Scientist: The target is a cupin domain-containing protein from Cyanophyceae, possibly just one domain of it, and the binder is a 93-residue minibinder.

Target sequence: MATVMRSTFLPVDWPTVGICFSSSVSHSPSREGFAMGSDRLFRAVDFMQLSDDEPIRSVIVETAEAVVVAWYVKPGQRIAAHVHPSGQDTWTILSGHGTYLTEASGSALAITAGDVVVAPVGCVHGVSNHGQEPLTFISVVSPADAGFEPMPDALTPTSPLSS

Starting design: GERGRKFRLSDEELERVAEEIREEFPEEERERFERLKEWLFRRLREKTPDALSREEFFRRLNKQGRRVYNMLERKDRPIFYKFAKLLVKRLAQ

What is the site like?

Colleague: It is mostly loops, with a few strand residues, and mixes aromatic and acidic side chains. Every structure and outcome here is computed, with no experimental check. Each mutant is compared with the parent, the best design so far.

Scientist: What do the binder swaps N70->F in helix 3 and R74->Y in helix 4 do to affinity?

Colleague: The starting design has no reliable placement, so neither old residue has known partners. The swaps lower predicted affinity. The mutant's placement is uncertain too, so contacts cannot say why.

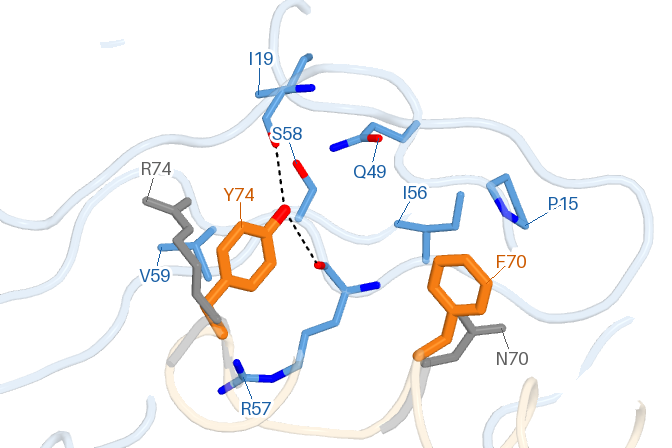
N70->F and R74->Y near target I56, R57 and V59, with the old binder laid onto the new pose, old side chains gray, new ones orange and target residues blue. In every panel, a dashed line is a polar contact in that particular model; the discussion ignores those that don't recur across predictions.

Scientist: Summarise the consequence of N62->D with Q64->M, both in helix 3 and without known partners.

Colleague: Reduced binding is predicted, and the position remains unsettled. An added negative charge might suit this acidic site poorly, but that is conjecture.

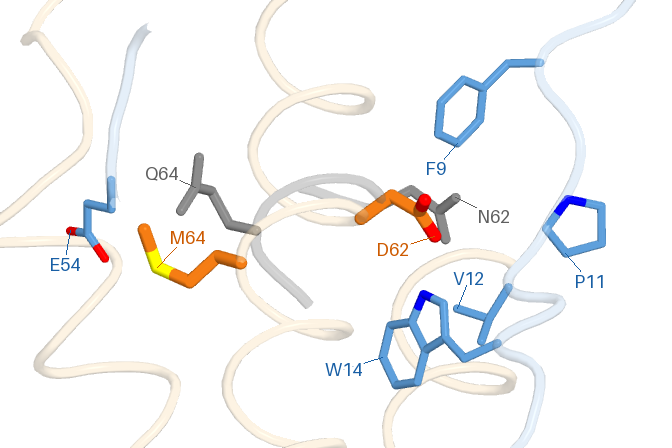
N62->D and Q64->M with target F9, V12, W14 and E54.

Scientist: Can R66->F with N70->E, on the same unplaced helix, be regarded as beneficial?

Colleague: No, the pair is predicted to be detrimental. It trades a positive charge for a ring and adds an acid, but there is no trustworthy geometry to interpret.

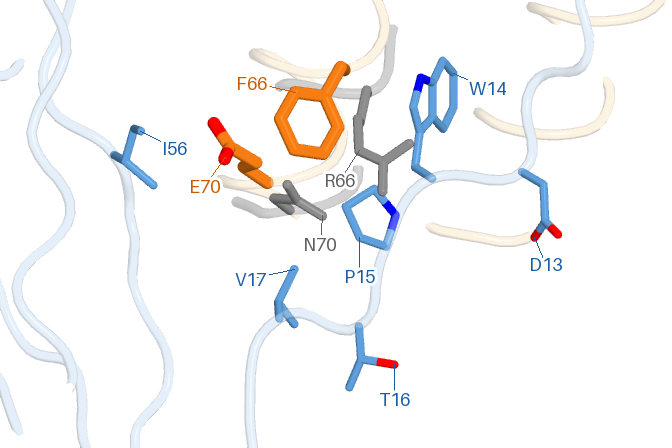
R66->F and N70->E with target D13, W14 and I56.

Scientist: Do G65->I and N70->Q, also in helix 3 with no established contacts, make a weaker binder?

Colleague: Yes, weaker in the prediction. Both enlarge the residue, but docking stays uncertain and the cause is unclear. The starting design remains the parent.

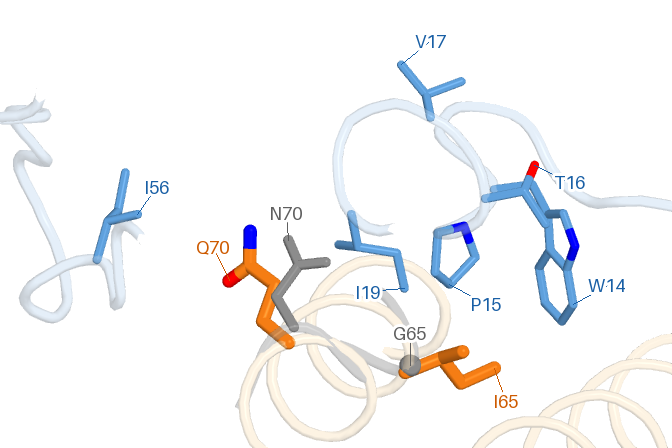
G65->I and N70->Q with target W14, P15, V17 and I56.

Scientist: Before I order R67->Y in helix 3 with Y81->L in helix 4, neither with known partners, do they hurt binding?

Colleague: No, they are predicted to help, and this mutant becomes the parent. It takes a definite position, with binder Y67 against target E54 and binder L81 against target W14. Leucine plausibly suits the broad nonpolar face of tryptophan, though the swaps share the credit.

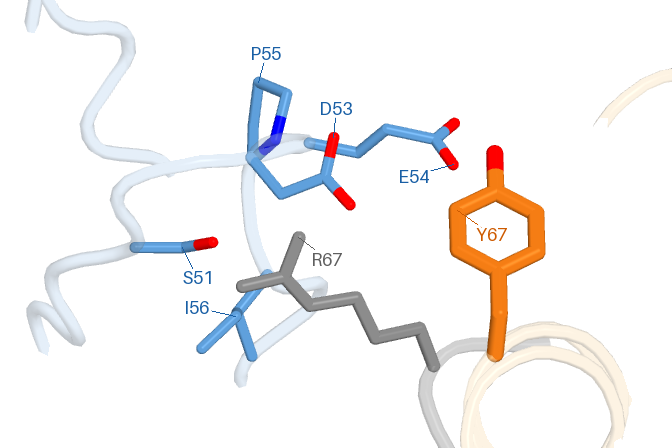
R67->Y with target D53, E54, P55 and I56.

Scientist: In this parent, R43 in helix 2 forms a salt bridge with target E54, and G65 grazes target W14. What do R43->Y and G65->Y do to affinity?

Colleague: They lower predicted affinity sharply, and the binder no longer docks reliably. Tyrosine cannot replace the charge pairing, and a ring in place of glycine may crowd W14. Either could be responsible.

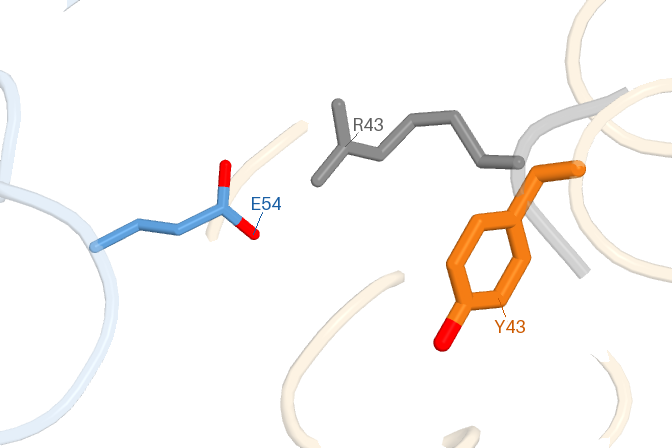
R43->Y with target E54, the mutant laid onto the parent's pose.

Scientist: Summarise R45->H with R77->T. R45, in helix 2, has no lasting target contact. R77, in helix 4, lies against target V17 and pairs with target E62, close to the target's positive R57.

Colleague: Greatly reduced binding is predicted, with no dependable placement. Threonine is short and neutral, so I suspect that losing the E62 salt bridge outweighs any relief from repulsion by R57. The other swap could contribute, though.

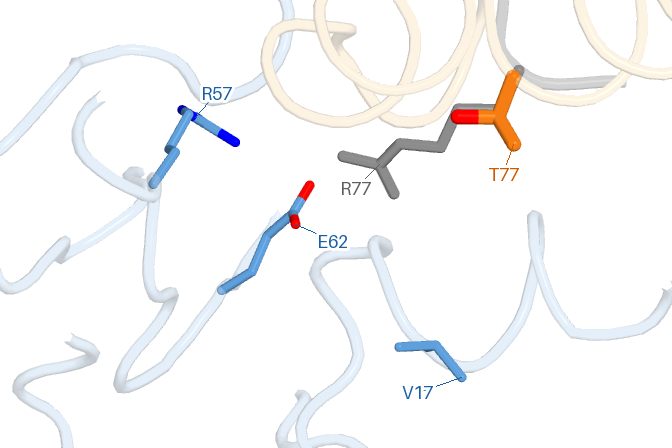
R77->T with target V17, R57 and E62.

Scientist: Are R74->K and V88->A in helix 4 beneficial? R74 rests on target E62, and V88 on target L10.

Colleague: No, they are inconsequential in the prediction, so the parent stays. Binder K74 still meets E62, and A88 contacts target F9 instead of L10. Keeping a long positive side chain and a nonpolar one apparently suffices.

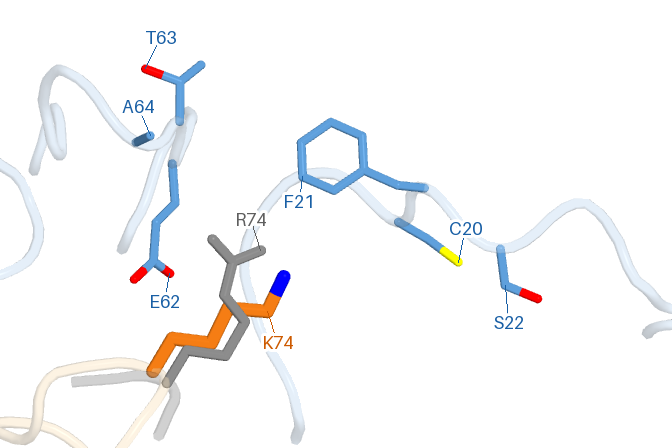
R74->K with target E62, T63 and A64.

Scientist: Do R43->E and F58->L weaken the binder? R43 has that bridge to target E54, and F58, in helix 3, sits against target F9.

Colleague: Yes, it is computed to be weaker, and its position becomes uncertain. Glutamate would repel E54, while leucine gives up an aromatic pairing. Both mutants lacking R43 fare badly, which suggests the bridge matters, but each carries another swap.

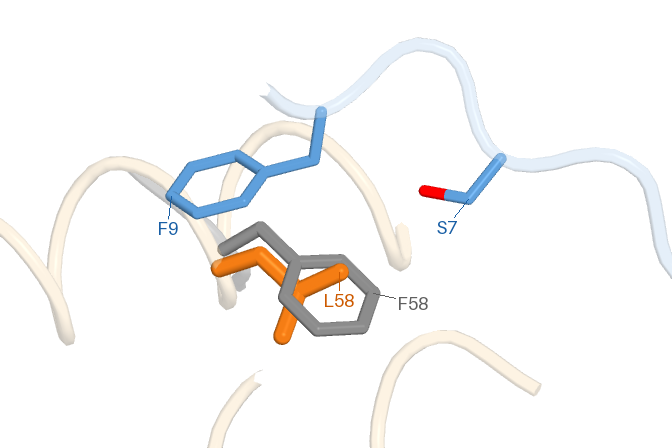
F58->L with target S7 and F9.

Scientist: Would E73->S with V88->I hurt binding? E73, in the loop between helices 3 and 4, lies against target D145 and G147 and hydrogen-bonds to the backbone of A146 and G147. V88 contacts target L10.

Colleague: No, they are predicted to help greatly, giving a new parent. Binder S73 stays against D145 and G147 and keeps the G147 backbone bond, while I88 only brushes target F9. Binder K75 gains a backbone hydrogen bond to D145, and binder A92 reaches F9. Removing an acid beside D145 probably relieves repulsion, although the serine's effect is not isolated.

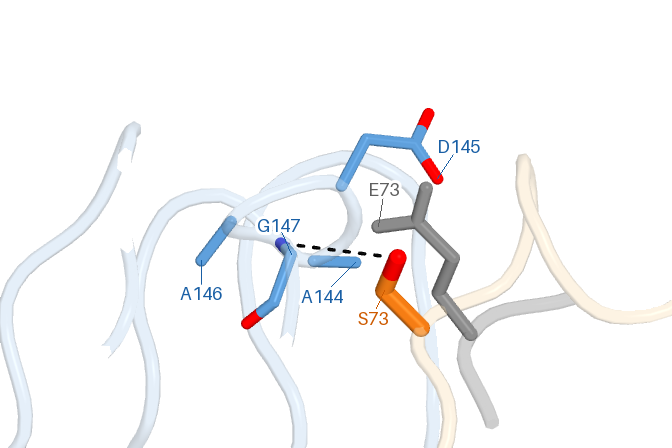
E73->S with target A144, D145, A146 and G147.

Scientist: What do R3->E and W39->I do to affinity? R3 is in a loop without steady target contact, and W39, in helix 2, covers target F148 and P150.

Colleague: They raise predicted affinity, and this becomes the parent. E3 stays uninvolved, and I39 keeps both partners. Binder M71 now meets target H82, and binder K75 forms a salt bridge with D145 in place of its backbone bond. The binder loses its K47 bridge to target E54 and its A92 contact with F9. A smaller nonpolar side chain may let it settle differently, though the charge reversal could also count.

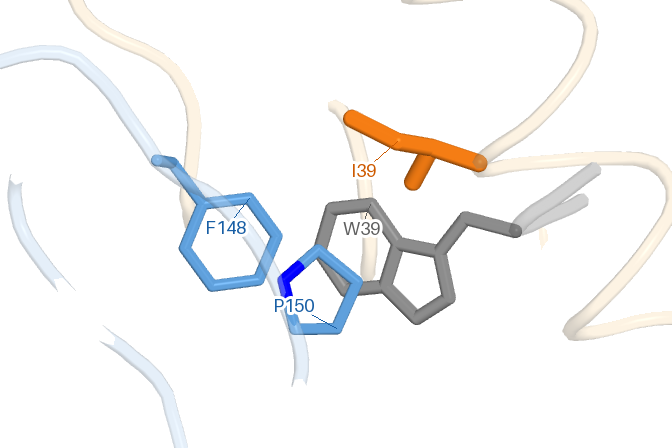
W39->I with target F148 and P150.

Scientist: Summarise V68->L with A84->M. V68, in helix 3, has no persistent target contact, and A84, in helix 4, touches target W14.

Colleague: Predicted binding is essentially unaltered, and the parent stays. M84 still contacts W14, and L68 skims target F148. However, binder I39 loses F148, and the hydrogen bonds from binder N62 to W14 and binder S73 to the target A144 backbone disappear. The added bulk seems to trade contacts without a net gain.

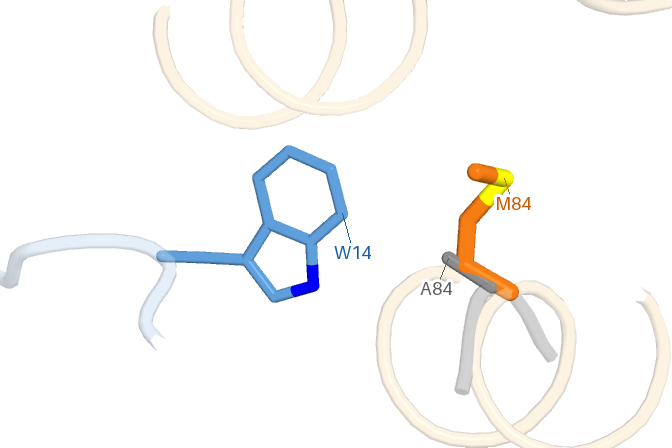
A84->M with target W14.

Scientist: Is R42->K with N70->Q beneficial? R42, in helix 2, hydrogen-bonds to the backbone of target P150 and leans on P152. N70 has a backbone hydrogen bond with target R57.

Colleague: No, it is predicted to be detrimental. Binder Q70 keeps that bond, adds bonds to the target P55 and R57 backbone, and rests on I56 and R57. But K42 loses the P150 bond and only grazes target M151 and P152, and binder S73 lets go of A144. Arginine's reach and forked tip may be worth more than glutamine's new contacts.

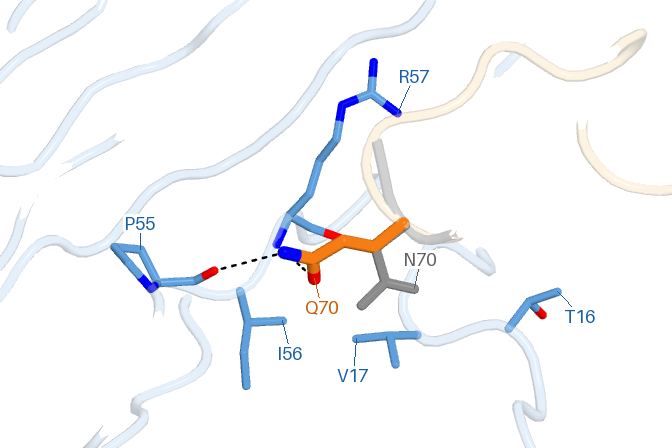
N70->Q with target P55, I56 and R57.

Scientist: Do N70->L and S73->H make it weaker? N70 has its bond to target R57. S73 touches target D145 and hydrogen-bonds to the backbone of A144, A146 and G147.

Colleague: Yes, much weaker in the prediction. L70 retains the R57 bond. H73 lies against A144 and D145 but bonds to target E62 instead of the loop backbone. The salt bridges from binder R35 to target E149 and binder R77 to E62 also vanish. Histidine may be too bulky to nestle into the loop, though leucine could share the blame.

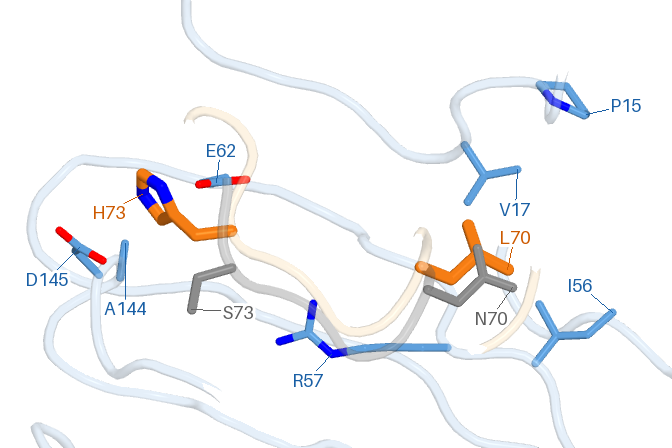
N70->L and S73->H with target R57, E62, A144 and D145.

Scientist: Before I order N62->H with F80->K, do they hurt? Both old residues lie against target W14, N62 from helix 3 with a hydrogen bond and F80 from helix 4.

Colleague: Yes, predicted binding suffers badly, and the placement becomes unreliable. Histidine may not reproduce asparagine's bond, and lysine brings a charge where a nonpolar ring was. Together they likely spoil the fit around W14.

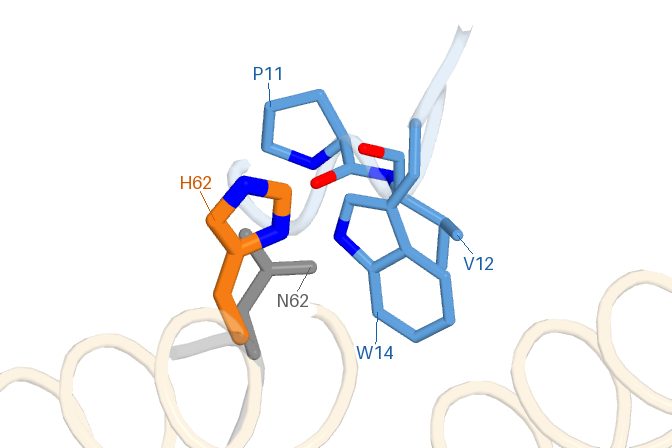
N62->H with target P11, V12 and W14, the mutant laid onto the parent's pose.

Scientist: Which design is best overall?

Colleague: The parent carrying R67->Y, Y81->L, E73->S, V88->I, R3->E and W39->I. Its predicted binding is far better than the starting design's, and its interface is confidently modelled.

Final design: GEEGRKFRLSDEELERVAEEIREEFPEEERERFERLKEILFRRLREKTPDALSREEFFRRLNKQGRYVYNMLSRKDRPIFLKFAKLLIKRLAQ

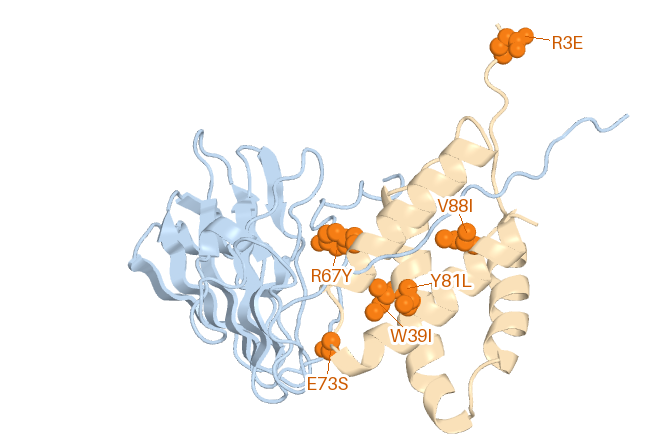
The final complex, with the target pale blue, the binder pale orange and side chains that differ from the start as orange spheres.

Scientist: What does this target want from a binder?

Colleague: The predictions favor enclosing target W14 with nonpolar side chains, binder F80, L81 and A84, alongside R66, Y69 and a hydrogen bond from N62. Target F148 is covered by the binder's nonpolar I39, M71 and L72. A small polar residue at binder 73 suits the target backbone from A144 to G147, and arginine at binder 42 reaches the P150 backbone.

They also favor positive side chains facing the target's acids: binder R43 with E54, R77 with E62, K75 with D145, R35 with E149 and K63 with D53. Binder positions 74, 84 and 88 appear more tolerant.

They disfavor removing the charges at binder 43 and 77, putting an acid or a bulky ring at 73, enlarging G65, or placing lysine at 80. No mutant replacing N70 improves on its parent. Since every swap comes paired with another, each of these preferences remains an inference.